# Design review: a minibinder for carbon monoxide dehydrogenase

Target, carbon monoxide dehydrogenase: MAIEFNGEFTVATPREDAYAVLSETQKFAPLLPSYQSHELQEDGSAVVKIKVGVGKIRGTAKVNLKLEESEAPIRARYVGKGTVMGGVFNLIATFELEDAGQGQTRVKWHGDLIMFGKLVSLAGGMIKPIAKRDIGRMVEAIQAALSGEAGVVAVPEPRVSPVAKLLALWKKLVSLVRGLLRKQK

Starting binder: SPKYMNKKELAAFIKDVEDLIAIVEKKPKIDKSKAEEALKLLEDEGEDIAMNGVLRDKFIAVLAELKALLQ

Folding the sequences together gives this model.
Amino acid sequence: MAIEFNGEFTVATPREDAYAVLSETQKFAPLLPSYQSHELQEDGSAVVKIKVGVGKIRGTAKVNLKLEESEAPIRARYVGKGTVMGGVFNLIATFELEDAGQGQTRVKWHGDLIMFGKLVSLAGGMIKPIAKRDIGRMVEAIQAALSGEAGVVAVPEPRVSPVAKLLALWKKLVSLVRGLLRKQK
Amino acid sequence: SPKYMNKKELAAFIKDVEDLIAIVEKKPKIDKSKAEEALKLLEDEGEDIAMNGVLRDKFIAVLAELKALLQ
Repeated sequence: MAIEFNGEFTVATPREDAYAVLSETQKFAPLLPSYQSHELQEDGSAVVKIKVGVGKIRGTAKVNLKLEESEAPIRARYVGKGTVMGGVFNLIATFELEDAGQGQTRVKWHGDLIMFGKLVSLAGGMIKPIAKRDIGRMVEAIQAALSGEAGVVAVPEPRVSPVAKLLALWKKLVSLVRGLLRKQK
Repeated sequence: SPKYMNKKELAAFIKDVEDLIAIVEKKPKIDKSKAEEALKLLEDEGEDIAMNGVLRDKFIAVLAELKALLQ
């Protein structure tokens, strides 16, 4: 079964800056809805863990996400191959960026979700309404990341991945050590 | 060939980092040059965690070095 999604949104950042985030797999992966963690591979792909709750499909999905095509600063295309509950799905996501004037960028996006076997019956017609909600959350996360907030990815679910927790602790340790240096002057 | 930390190993590593934070929060007197070296290491390896994940052997060594510099 194949389901198609598309839309557009505007972000308050120049096209080159928006492209730099959307075309970088490790910067893009944490913006996915219900993101838990990712692990970069040597080939530049990422194994991304996301929490899924769509009809009777529940649990952690693993998605091998790879930037398949890019044309800076205009276009980026991801392919994702994933599994959840022993079933298989494919994701194709394309972003096309246009200068919208006044330092803003229009992002046109297109997504395809292709489900196989038992996932088709387990979804129970809930894919489209849940995807619309989750896309809205992802758009807000992308807009927040691109509006000049320092590199912090919005947590899309209440659970924090162990890697995300480690990064937060690392940044705290940076701040504490900088504070020690300032006080010793 | 590279070995990443599994879930148990990562949880233990996170606990060790939390313990180091607790030490630094008490604002110990630290040699300025050692603190500057620790800061550079933290900044460089934070970027690497974000890009490449948590390789077991590398980050065990990084944490040992940070402890030596900050204690």

All structures and binding effects here are computed predictions, not experimental findings.

## Mutant 1

Tyrosine 4 to isoleucine and isoleucine 30 to serine alter two binder loops. Tyr4 has no stable partner, while Ile30 makes a backbone hydrogen bond with target Gln184. The predicted interface is far worse than that of the parent, here the starting binder. No reliable pose emerges to show which substitution is responsible.

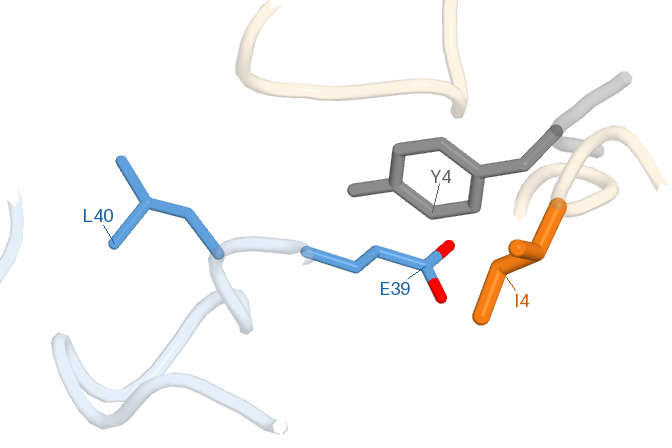
Tyrosine 4 to isoleucine, overlaid on the parent's pose, with the old side chain gray, the new orange, and target Glu39 and Leu40 blue. The close-ups each come from a single predicted structure, whose polar contacts are dashed; the text goes by what most predictions agree on, which may be fewer bonds.

## Mutant 2

Glutamate 45 to valine changes a helix 2 residue that grazes target Trp170. Per the model, binding moves upward, and this mutant becomes the parent. Val45 packs against Trp170, whose ring probably prefers a hydrocarbon neighbour to a carboxylate. The pose also shifts, bringing binder Lys3 and Tyr4 onto target strand residues Glu69 and Arg77.

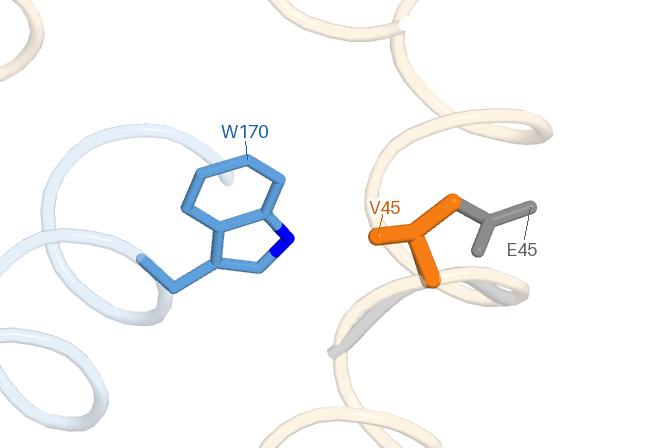
Glutamate 45 to valine beside target Trp170, in the new pose.

## Mutant 3

This mutant combines leucine 10 to valine, lysine 27 to isoleucine, isoleucine 30 to asparagine and glycine 53 to glutamine. Leu10 in helix 1 rests on target Pro162, and Ile30 on target Leu180; the other two make only glancing contacts. Carrying all four, the binder is predicted to be severely impaired. It has no dependable placement, possibly because two nonpolar contacts weaken together.

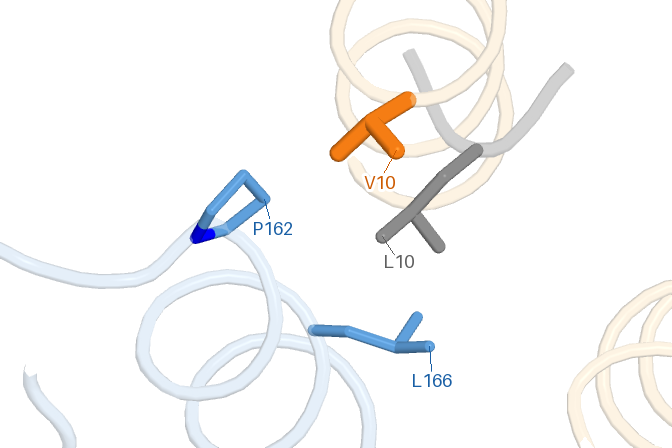
Leucine 10 to valine, overlaid near target Pro162 and Leu166.

## Mutant 4

Isoleucine 21 to valine accompanies lysine 29 to glutamate. Ile21 in helix 1 touches target Leu169, Lys172 and Leu173, and loop residue Lys29 touches target Gln184. The modelled interface is worse than the parent's. Val21 loses target Leu169, Glu29 has no lasting contact, and the binder's N-terminal packing disappears. Either substitution could account for the decline.

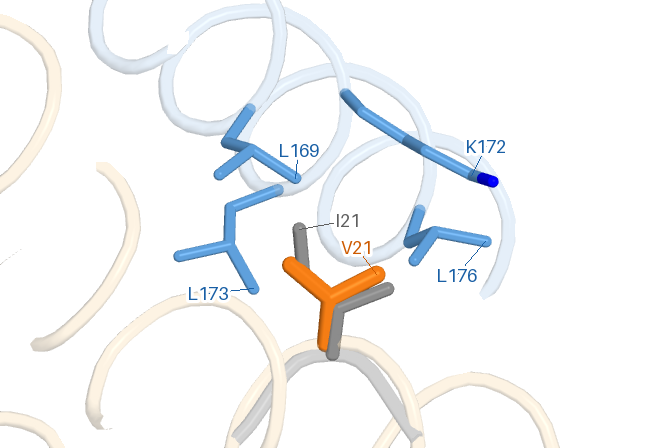
Isoleucine 21 to valine among target Leu169, Lys172, Leu173 and Leu176, in the mutant's pose.

## Mutant 5

Alanine 50 to lysine replaces a helix 2 residue that lies against target Phe116 and makes a backbone hydrogen bond with target Asn90. Computed binding falls sharply, with no trustworthy pose. A long, charged side chain probably fits poorly against this nonpolar patch.

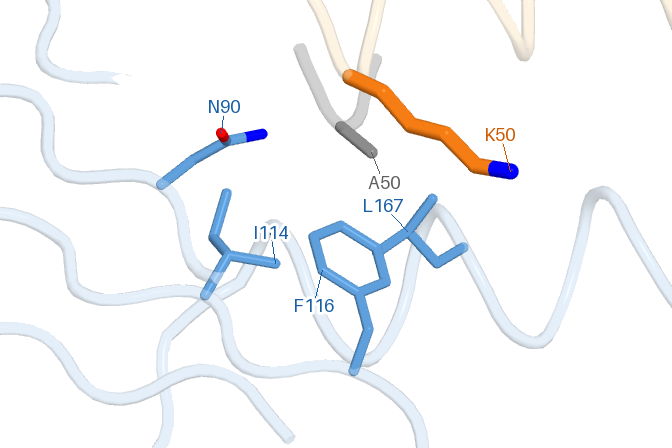
Alanine 50 to lysine, overlaid near target Asn90, Ile114, Phe116 and Leu167.

## Mutant 6

The substitutions are proline 2 to glutamine, isoleucine 14 to asparagine, aspartate 31 to serine and alanine 50 to glycine. Ile14 in helix 1 covers target Pro162, Lys165 and Leu166. Pro2 meets target Arg75, Ala50 meets target Phe116, and Asp31 has no regular partner. The binder is greatly impaired in predicted binding and cannot be placed reliably. Lost nonpolar surface at positions 14 and 50 is a plausible cause.

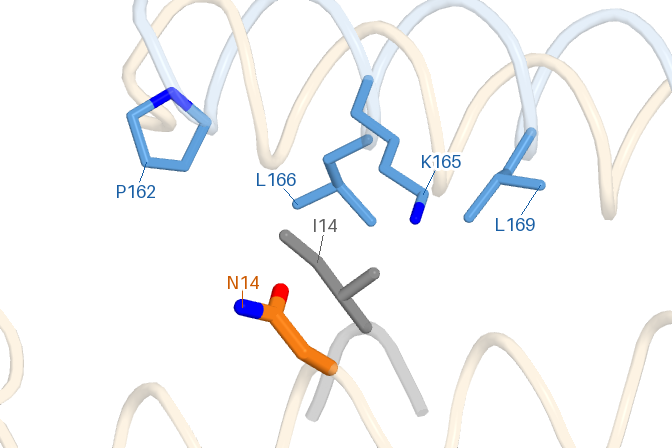
Isoleucine 14 to asparagine, overlaid near target Pro162, Lys165 and Leu166.

## Mutant 7

Isoleucine 14 to glutamate, isoleucine 21 to valine, glutamate 25 to aspartate and leucine 42 to isoleucine all affect residues facing the target's helix. Glu25 forms a salt bridge with target Lys172, and Leu42 touches target Trp170, Leu173 and Val174. The predicted interface is much poorer than the parent's, with no settled pose. Burying a charge at position 14 may be costly, though no substitution is isolated.

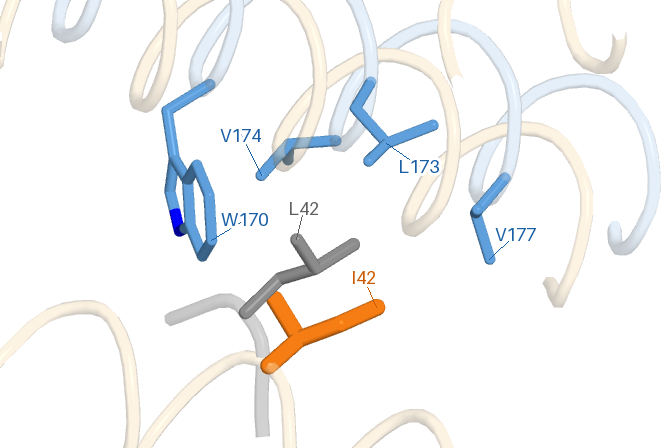
Leucine 42 to isoleucine, overlaid near target Trp170, Leu173, Val174 and Val177.

## Mutant 8

Lysine 29 to serine and isoleucine 30 to threonine alter the loop at target Gln184, while alanine 35 to leucine and isoleucine 49 to phenylalanine alter helix 2. Ala35 meets target Leu181; Ile49 meets target Leu166, Leu167 and Trp170. Modelled binding drops steeply, leaving the pose uncertain. The larger side chains may crowd the interface, or the loop may lose its grip.

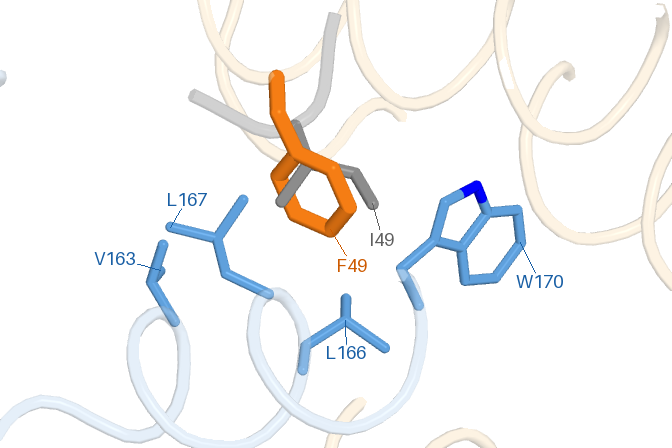
Isoleucine 49 to phenylalanine, overlaid near target Leu166, Leu167 and Trp170.

## Mutant 9

Glutamate 18 to aspartate shortens the salt-bridge partner of target Lys165, and leucine 70 to phenylalanine enlarges a helix 3 contact with target Val177. Carrying both, the binder is essentially unchanged in predicted binding, and the parent stays. Asp18 loses the bridge while Phe70 also reaches target Leu180, so the effects may cancel.

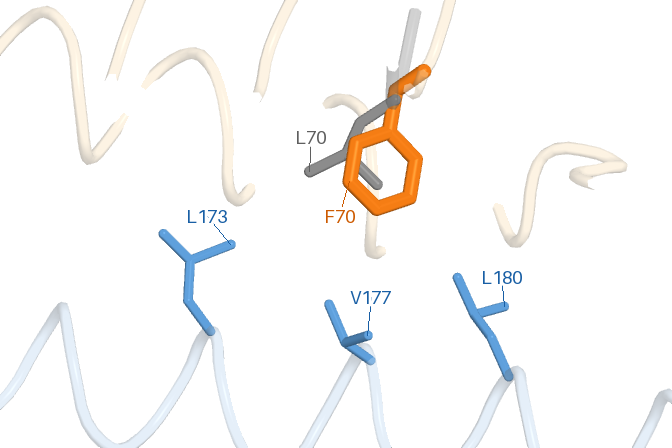
Leucine 70 to phenylalanine near target Leu173, Val177 and Leu180.

## Mutant 10

This mutant carries proline 2 to lysine, lysine 29 to serine, glutamate 36 to arginine and leucine 70 to lysine. The original residues touch target Arg75, Gln184, Leu181 and Val177, respectively. The computed interface is worse than the parent's. Arg36 keeps its contact, but Ser29 only brushes its partner and both new lysines disengage. That lost packing probably contributes.

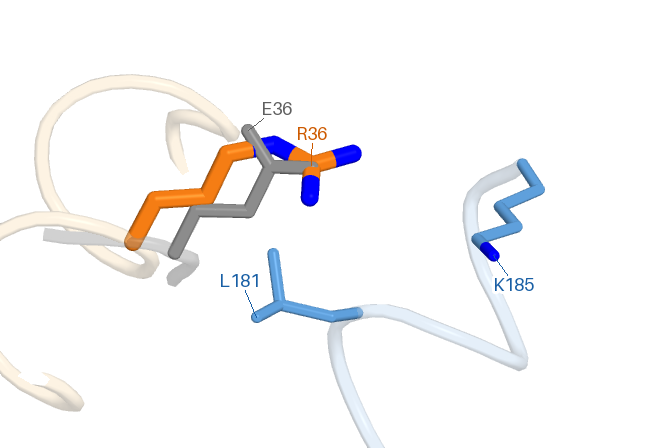
Glutamate 36 to arginine near target Leu181 and Lys185.

## Mutant 11

Isoleucine 21 to phenylalanine changes the residue nestled among target Leu169, Lys172 and Leu173. Per the model, binding moves far downward, and no credible pose remains. The rigid ring is probably too large for this space between helices.

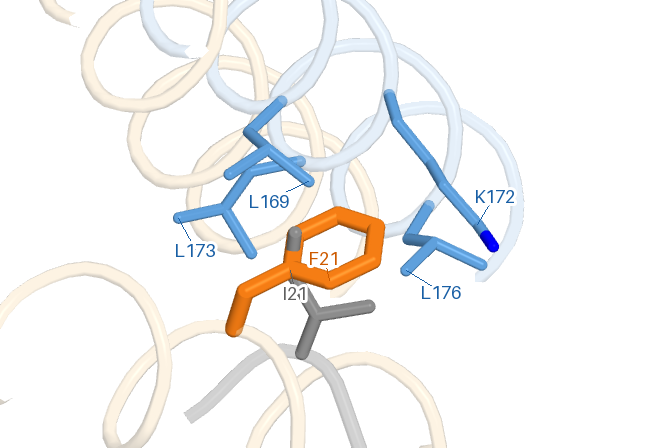
Isoleucine 21 to phenylalanine, overlaid near target Leu169, Lys172, Leu173 and Leu176.

## Mutant 12

Isoleucine 14 to proline joins valine 45 to isoleucine, methionine 51 to leucine and glutamate 65 to lysine. The first three sites contact target Leu166, Trp170 and Lys81, respectively; Glu65 has no steady partner. So altered, the binder is heavily impaired in modelled binding, without a clear pose. Proline lacks a backbone NH and may distort helix 1 at a contact point, though the other substitutions could contribute.

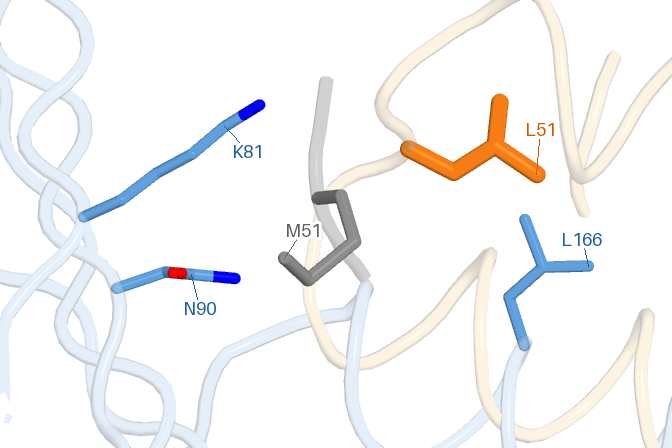
Methionine 51 to leucine, overlaid near target Lys81, Asn90 and Leu166.

## Mutant 13

The substitutions are isoleucine 21 to valine, isoleucine 30 to methionine, alanine 50 to valine and methionine 51 to lysine. Both isoleucines lie along the target's helix, while Ala50 and Met51 touch target Phe116 and Lys81. The predicted interface is better than the parent's, and all four carry forward.

Val50 adds packing against target Ile114 and Leu167, and Lys51 makes a backbone hydrogen bond with target Lys81. Met30 preserves the earlier contacts, while Val21 again loses target Leu169. Fuller nonpolar packing at position 50 is a plausible but unisolated cause.

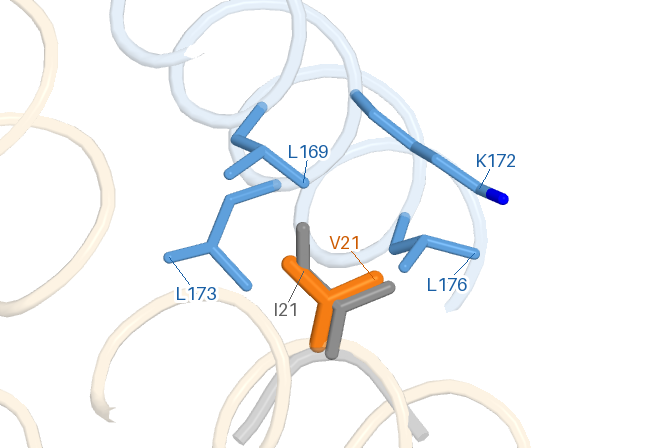
Isoleucine 21 to valine beside target Leu169, Lys172, Leu173 and Leu176.

## Mutant 14

Lysine 7 to serine and aspartate 19 to proline both fall in helix 1. Lys7 sits near the similarly charged target Arg159, and Asp19 has no stable contact. Predicted binding rises sharply, making this the new parent.

Ser7 hydrogen-bonds to target Glu4, and binder Lys3 and Tyr4 gain hydrogen bonds with target Glu69 and Glu68. Relieving repulsion may let the N-terminus settle onto the target's strands. Pro19 has no regular partner, but could affect helix shape.

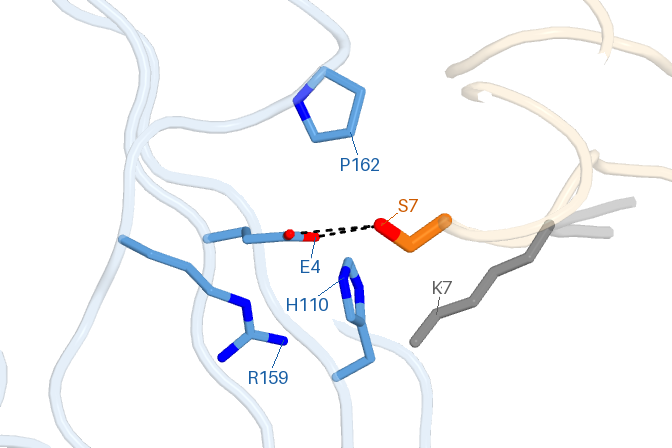
Lysine 7 to serine near target Glu4, His110, Arg159 and Pro162.

## Mutant 15

This mutant combines proline 2 to isoleucine, leucine 39 to aspartate, glutamate 43 to tyrosine and isoleucine 49 to methionine. Pro2 touches target Arg75, Leu39 touches target Val174, Glu43 pairs with target Arg178, and Ile49 packs around target Trp170. Carrying these, the binder is expected to bind far more weakly.

Asp39 takes over the salt bridge from position 43 but gives up target Val174. Ile2 leaves target Arg75, while Met49 retains its partners. The relocated bridge apparently cannot offset the lost packing.

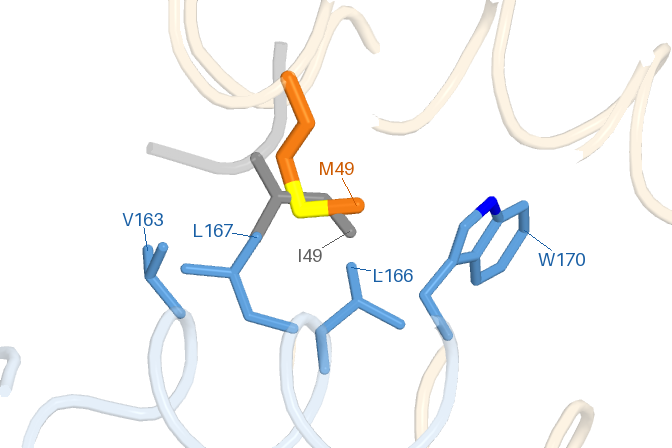
Isoleucine 49 to methionine near target Val163, Leu166, Leu167 and Trp170.

## Mutant 16

Alanine 64 to lysine changes a helix 3 position without lasting target contact. The modelled interface is about equal to that of the parent, which is retained. Lys64 also finds no partner and probably faces solvent.

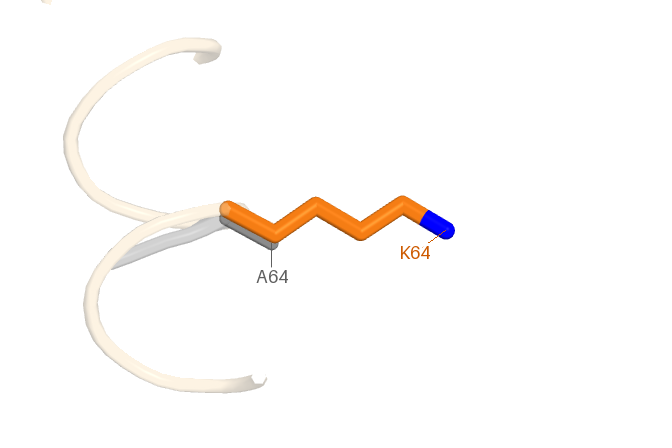
Alanine 64 to lysine, with no target residue close enough to draw.

## Mutant 17

Aspartate 48 to serine, leucine 55 to glutamate, alanine 64 to lysine and glutamate 65 to lysine span helix 2, a loop and helix 3. None of the original residues steadily touches the target. Per the model, binding moves upward, and all four are kept. The new residues also stay off the interface. Binder Val54 gains packing against target Leu166, but the contacts do not clearly explain the improvement.

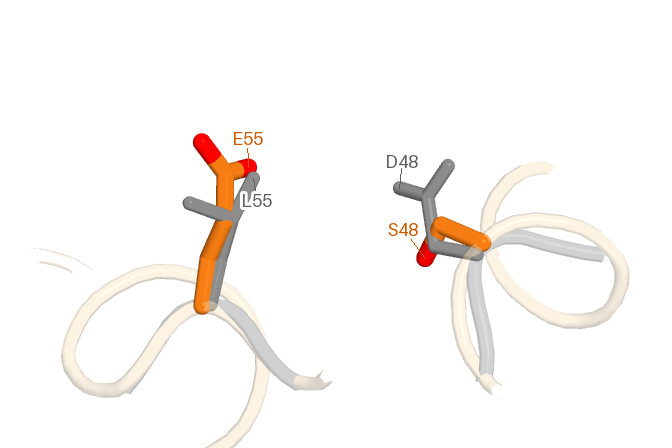
Aspartate 48 to serine and leucine 55 to glutamate, with no target residue close enough to draw.

## What the target wants

The best design combines mutants 2, 13, 14 and 17 and is predicted to bind far better than the starting binder.

Final binder: SPKYMNSKELAAFIKDVEPLVAIVEKKPKMDKSKAEEALKLLEDVGESIVKNGVERDKFIAVLKKLKALLQ

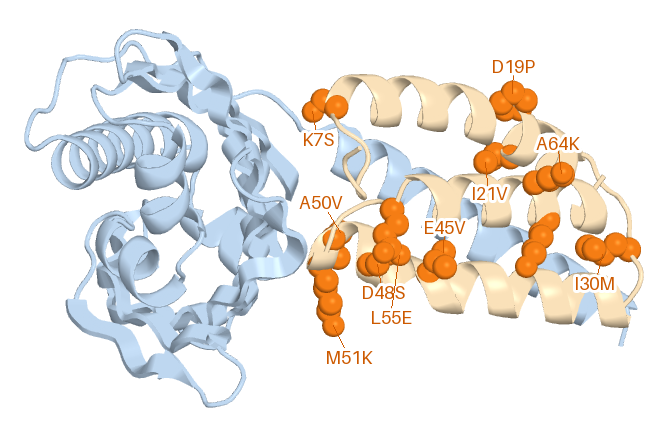
The final complex, with the target pale blue, the binder pale orange and side chains that differ from the start as orange spheres.

The predictions favor a nonpolar groove around the target helix from Pro162 to Gln184. Binder Leu10, Ile14, Val17, Val21 and Val24 line one side. Binder Phe13, Leu42, Val45, Ile49 and helix 3 enclose target Trp170, while binder Met30, Leu39 and Leu70 continue the packing. At the edges, binder Glu18, Glu25 and Glu43 pair with target Lys165, Lys172 and Arg178.

Toward the target's strands, they favor a compact nonpolar residue at binder position 50 and a small, neutral hydrogen-bonding residue at 7. Both preferences come from combined substitutions; only Val45 shows a benefit on its own.

Single substitutions argue against phenylalanine at binder position 21 and lysine at 50. Less directly, the predictions discourage polar residues or proline at 14, small polar residues at 30, and charges at 39 or 70.